# Minibinder design against a bacterial GAF domain-containing protein

The target is a bacterial GAF domain-containing protein.

Target sequence: MLSPSSSTFIYSALKNSQTPIDWQQLLPAIISAFDCSTGTIHVLDKKTNLLMLQAHQGIPPFLLPKMSAIPIGKGMAGIAAERREPVEMCNLQTDESGVARPAAKETRVEGSIAVPLLLEGELYGVLGIAKPVPYDFTEEETKDLMQIGEEMSRRIRATYA

Starting binder sequence: RISVRLPPDVLEVMEEVGLEETGSASEAVRDMVEFLMFLGLDPGDPDFELTREDFRRLARFLQ

The two are predicted to dock like this:
């Protein structure tokens, strides 16, 4: 479970419908709350069906153009969106294609997770966070991330009105 | 099995960034692949490319 102070700040920002959400300000708070150093927020563009980058931390600037629009099904973010469930690097090995991808379990260099932003079964985007050490996110951490993602989805859906 | 699109002279680039030992170079490549996959990129995708310079920049960034 998130610490009380981290939980309060994140949820207060998400629940404050009086101001537009600032994804670039929110992302560092989420990264810090989960003891991570890197993160991304992609929002689904329903017209193109692409995940569009809205916020990032810890990414070399030259990569930003390459990751600004992510197809569903590609990379951790695209796979989390496609499966509509959390994905860690080791989970990529079990994709439905039957082709073995390296599960970096024994050779992993970092810990990372991508969670879909879901609300009422609909996809609104993907939240990714990572740290530079091998790490398996716990069920509680994953549940907390999915709950944050639900609140993020409420804010994204409200912009469609 | 690992299907990735890397610059032609991977070992030469590794030497340029100070990773002359085979074990260090292998770990660096693995780190880059994991990082790219996390970012929503797929290094095995035919449409994905890194220039030699971008590959060097990434290698240094992850050190």
């Amino acid at each position: 479970m998130l610490s009380p102070s981290s939980s309060t700040f994140i949820y207060s920002a998400l629940k404050n419908s009086q101001t537009p959400i600032d994804w670039q300000q929110l992302l560092p708070a989420i990264i810090s709350a989960f003891d991570c150093s890197t993160g991304t927020i992609h929002v689904l563009d329903k017209k193109t069906n692409l995940l569009m980058l809205q916020a990032h931390q810890g990414i070399p600037p030259f990569l930003l153009p390459k990751m600004s629009a992510i197809p569903i099904g590609k990379g951790m973010a695209g796979i989390a969106a496609e499966r509509r469930e959390p994905v860690e690097m080791c989970n990529l090995q079990t994709d439905e294609s039957g082709v073995a991808r390296p599960a970096a379990k024994e050779t992993r260099v970092e810990g990372s997770i991508a969670v879909p932003l879901l609300l009422e079964g609909e996809l609104y985007g993907v939240l990714g966070i990572a740290k530079p050490v091998p790490y398996d996110f716990t069920e509680e951490e994953t549940k907390d991330l999915m709950q944050i993602g639900e609140e993020m989805s409420r804010r994204i859906r409200a912009t469609y009105a | 099995r690992i299907s990735v699109r890397l610059p032609p002279d991977v070992l030469e680039v590794m030497e340029e960034v100070g990773l002359e030992e085979t074990g260090s170079a292998s770990e660096a490549v693995r780190d880059m692949v994991e990082f790219l996959m996390f970012l929503g990129l797929d290094p095995g995708d035919p449409d994905f490319e890194l220039t030699r310079e971008d590959f060097r920049r990434l290698a240094r960034f992850l050190q």

All structures and binding outcomes here are computed, not measured.

## Helix 2 and its neighbours

The first mutant carries L36I, D42N and D54G, and is predicted to bind much more weakly than the starting design. Originally, L36 rests against target L63, D42 forms a salt bridge with target R101, and helix 3's D54 lies on target F62. The mutant has no reliable placement, so lost charge, a β-branched side chain and a helix-loosening glycine all remain possible causes.

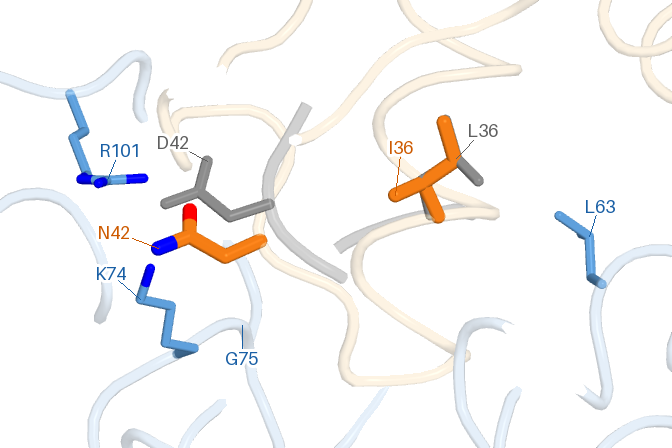
D42N and L36I laid onto the earlier pose near target L63 and R101, with old side chains gray, new ones orange and target residues blue. In every panel, a dashed line is a polar contact in that particular model; the text follows the consensus of the predictions, so the two can differ.

L36N with L58A also underperforms the start badly in silico, giving no dependable complex. L36 loses the hydrophobic character that suits target L63, while L58, which only grazes target P60, F62 and L63, shrinks. Either change might also weaken the binder's own fold.

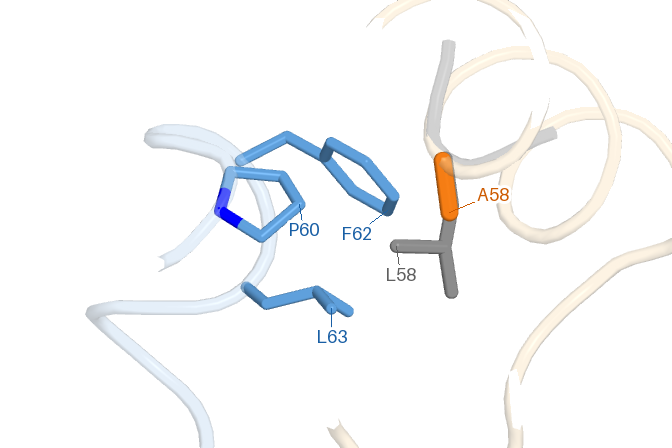
L58A beside target P60, F62 and L63.

With I2N, F38E and E49T, the modelled interaction gets far weaker and the binder's position becomes uncertain. I2 has no lasting target contact, and E49 hydrogen-bonds to target K66 through backbone. F38 is the likeliest culprit: its ring fills a pocket of target T38, M76, S112, G128, I129 and A130, where burying a carboxylate should be costly.

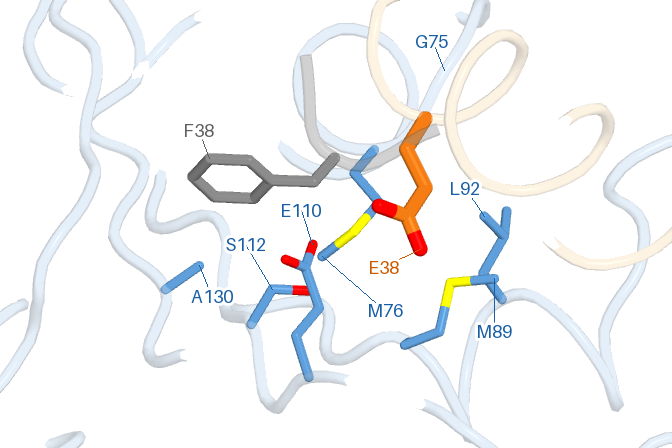
F38E among target residues including M76, S112 and A130.

I2W, R30V and G40F together are predicted to impair binding severely, with no clear docking. R30 originally touches target T107, and G40 sits just off target I70 and the K74 to A77 stretch. A phenyl ring may not fit there, though the changes are not separated.

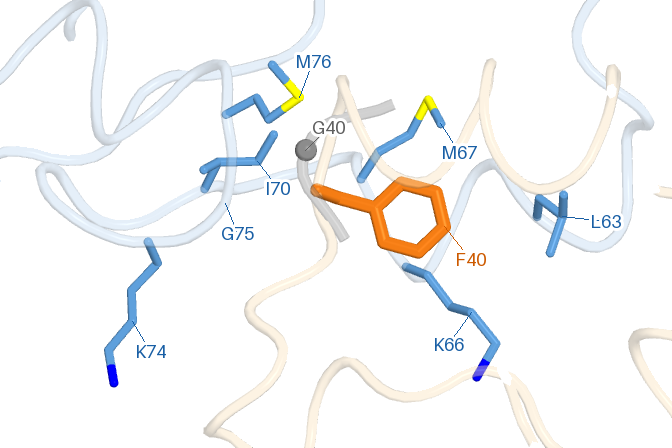
G40F near target I70, K74, G75 and M76.

The L39W and D54L mutant is expected to be a much weaker binder, again without a trustworthy pose. L39 nestles against target I59 and M67, where tryptophan is plausibly too large. D54L also removes a charge beside target F62.

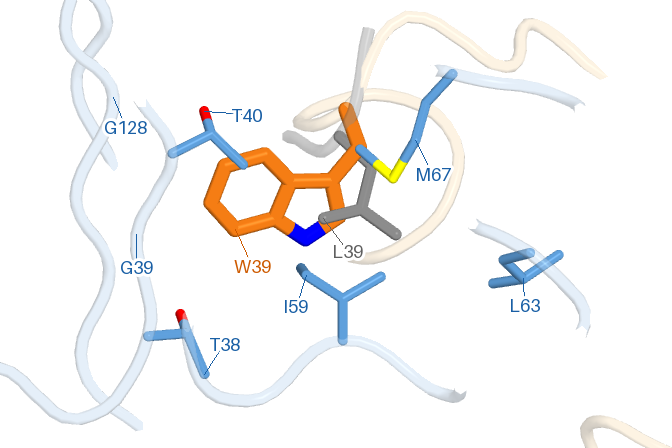
L39W near target I59, L63 and M67.

## Helices 2 and 3

R30I with D54R is predicted to bind more weakly than the start. The model cannot settle on a complex, so the fate of their contacts with target T107 and F62 is unknown. Arginine at 54 may be repelled by nearby target K66.

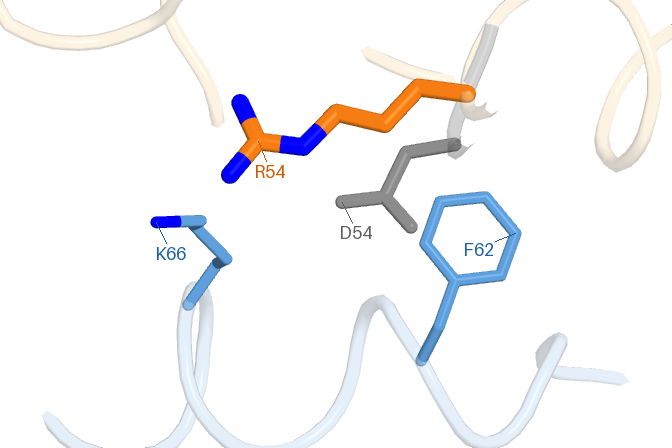
D54R beside target F62 and K66.

M37L plus D54V underperforms in silico. L37 keeps the backbone hydrogen bond to target M76 and the contact with M89, and also reaches L92. V54 still meets target F62, and binder F48 gains target K66. These contacts do not explain the decline.

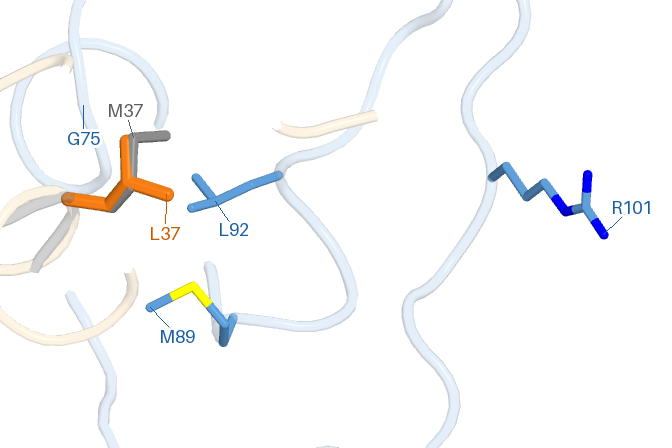
M37L near target G75, M89 and L92.

Combining R1H, E34R and L39A is predicted to improve binding, and this mutant becomes the best design so far. E34 sits near the like charge of target E110, whereas R34 forms a salt bridge with it and keeps touching target M89. A39 retains target M67 but gives up I59, which binder F35 picks up as the binder repositions. H1 only brushes target Q93 and D95. Relief of repulsion is an appealing explanation, but no change is tested alone.

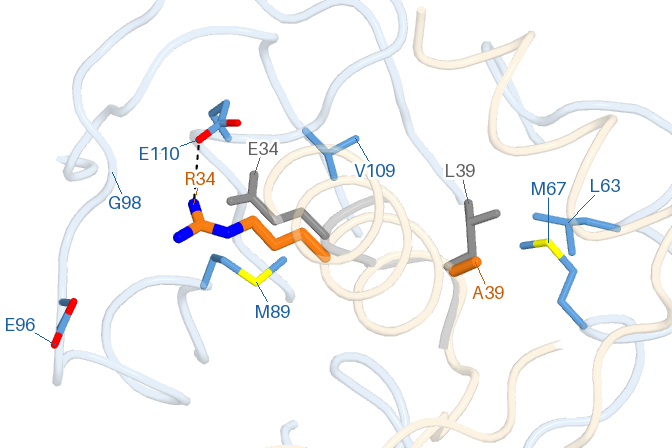
E34R and L39A with target M67, M89 and E110.

E27D with F35S is expected to be a weaker binder than the best design so far. The shorter D27 loses E27's salt bridge to target R101. Serine cannot cover target I59, P60, L63 and V109 as the F35 ring does, and the binder moves. Both losses probably matter.

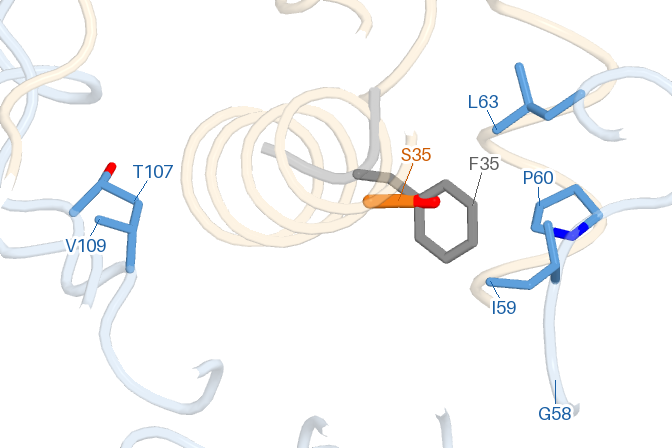
F35S near target I59, P60, L63 and V109.

The modelled interaction also gets weaker with E27R and R60F. R27 trades the salt bridge with target R101 for a contact with P102, while binder position 60 stays off the target. Both replacements of E27 thus break that bridge, a plausible shared cause.

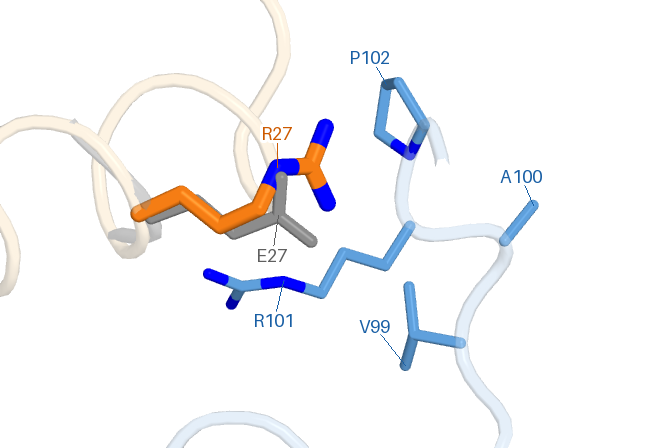
E27R beside target R101 and P102.

D45W and D54S give a mutant predicted to bind far more weakly, with no reliable placement. In the best design so far, these aspartates pair with target K74 and K66 respectively. Removing both charges probably loosens this edge of the interface.

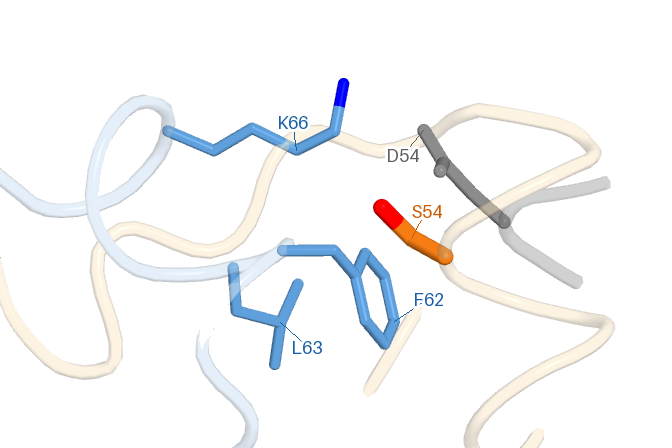
D54S laid onto the earlier pose beside target F62, L63 and K66.

## Strand 1 and the loop before helix 3

I2L with G40A leaves predicted binding about the same and is not kept. Unlike I2 before it, L2 lies against target M76, I79, V87 and M89 and makes backbone hydrogen bonds with E88, C90 and N91. A40 reaches target I70 and K74. In the altered pose, however, binder R34 loses target M89 and binder F35 loses target L63 and V109, perhaps cancelling the gains.

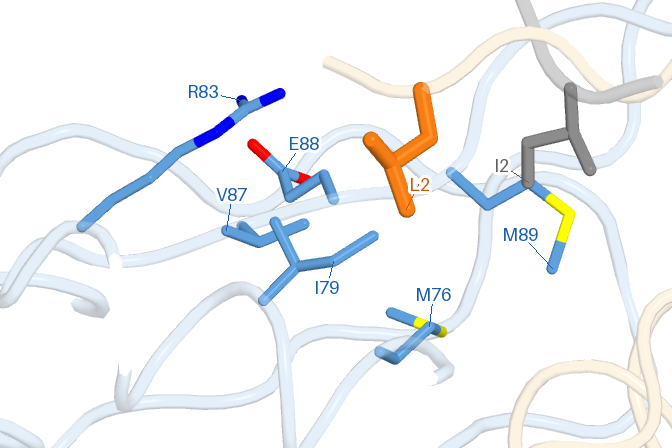
I2L near target M76, I79, V87 and M89, with the old binder laid onto the new pose.

The V33T and L50F mutant outperforms the best design so far in silico and takes its place. T33 reaches target L92, where V33 has no regular contact. L50 only skims target K66, but F50 spreads across F62, L63 and K66, an aromatic and aliphatic surface well suited to a ring. The binder also resettles, with H1 and I2 engaging the target, so the credit cannot be divided.

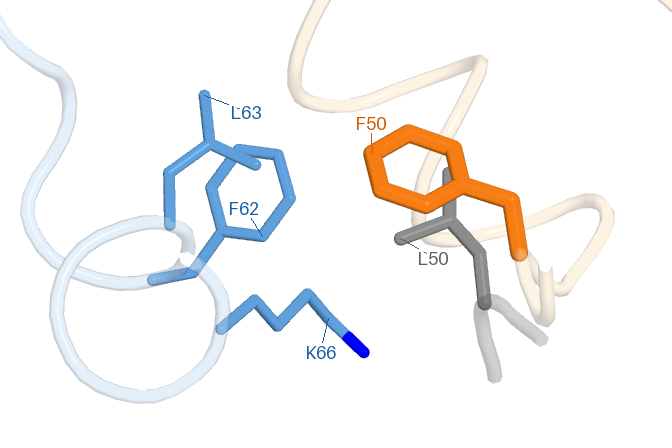
L50F against target F62, L63 and K66.

L6P with F50Y is predicted to impair binding greatly. Y50 loses F50's contacts, perhaps because its hydroxyl is poorly accommodated. P6 largely lets go of target L92, and binder V4 switches its backbone pairing from target Q93 to C90 and L92. Proline's rigid backbone may be what disturbs the strand.

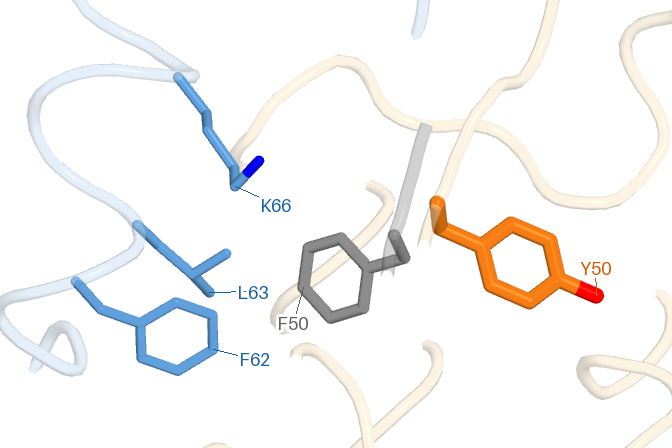
F50Y beside target F62, L63 and K66.

Reverting three positions with H1R, T33V and A39L yields a mutant expected to be a weaker binder. R1 leaves target E88 and C90 for R83 and P102, and V33 nearly loses target L92. L39 regains target I59, but that added contact does not make up for the combined reversion.

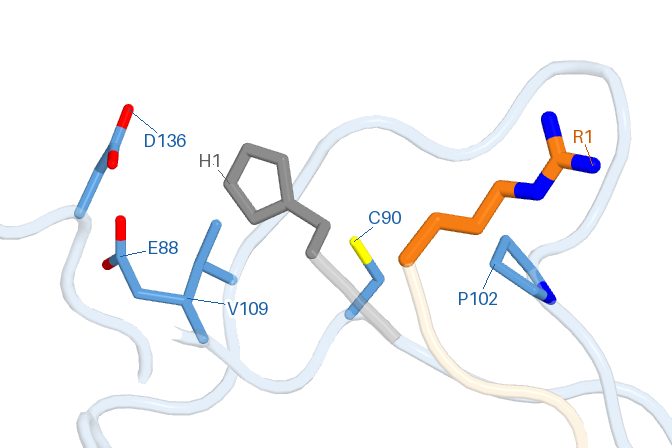
H1R near target E88, C90 and P102.

## Helices 1 and 2

With R30E and D31A, the modelled interaction gets stronger, and both changes carry forward. R30 hardly reaches target E110, whereas E30 lies against target L92, A104 and V109. Position 31 has no stable target contact before or after, though alanine may steady helix 2. Binder R34 exchanges a contact with target E110 for a hydrogen bond to the C90 backbone.

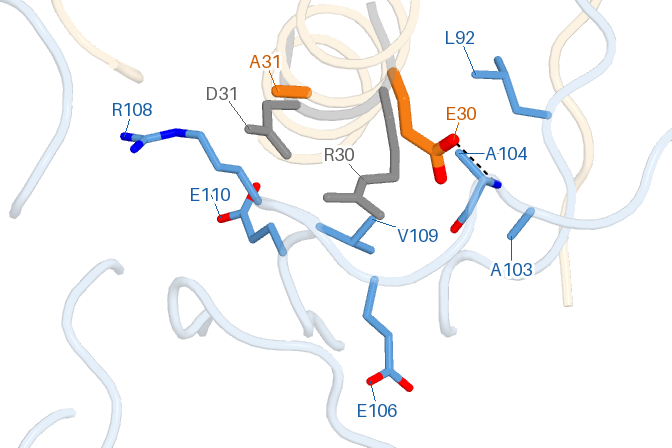
R30E and D31A near target L92, A104, V109 and E110.

L11R alone is predicted to bind more tightly and is kept. L11, in helix 1, touches target T94, while R11 forms a salt bridge with target D95, the likely source of the gain. The binder adjusts as well, with I2 dropping its backbone pairing with target E88 and gaining one with Q93.

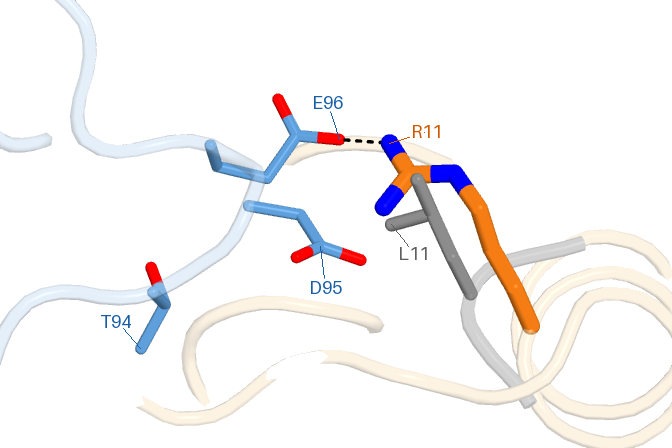
L11R beside target T94, D95 and E96.

## The interface as a whole

That mutant is the best design overall. It is predicted to bind far more tightly than the start, with a confidently modelled interface, and carries R1H, L11R, R30E, D31A, V33T, E34R, L39A and L50F.

Final binder sequence: HISVRLPPDVREVMEEVGLEETGSASEAVEAMTRFLMFAGLDPGDPDFEFTREDFRRLARFLQ

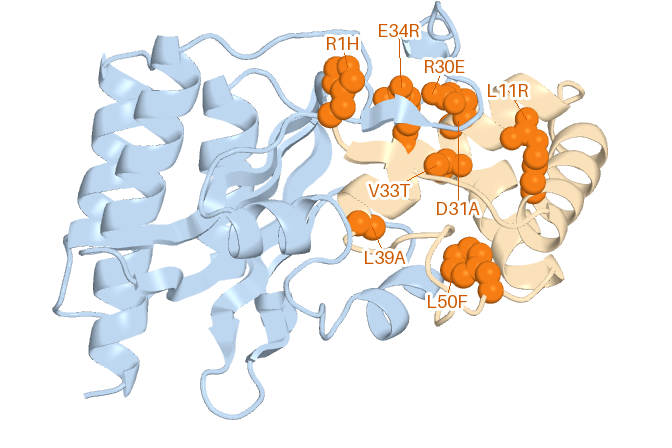
The final complex, with the target pale blue, the binder pale orange and side chains that differ from the start as orange spheres.

The predictions favor a hydrophobic centre on helix 2. Binder F38 fills the pocket around target M76 and A130, F35 covers target I59, P60, L63 and V109, and M37 hydrogen-bonds through its backbone to target M76. Small residues appear to suit positions 39 and 40. Phenylalanine at 50 covers target F62, L63 and K66, and helix 3 adds contacts with target P60, F62 and R108.

Around this centre, they favor arginine at 11 facing target D95, aspartates at 45 and 54 facing target K74 and K66, and glutamate at 30, which ends up hydrogen-bonded to target T94. Binder I2 and V4 pair their backbones with target N91, Q93 and D95. R34 stays on target M89, but finishes near the like charge of R101 without its E110 salt bridge, so that bridge seems dispensable.

The predictions disfavor polar replacements for F35 or F38, large rings at 39 or 40, proline at 6, tyrosine at 50, and replacing E27, L36 or D54. These warnings come from combined changes, so each is an inference.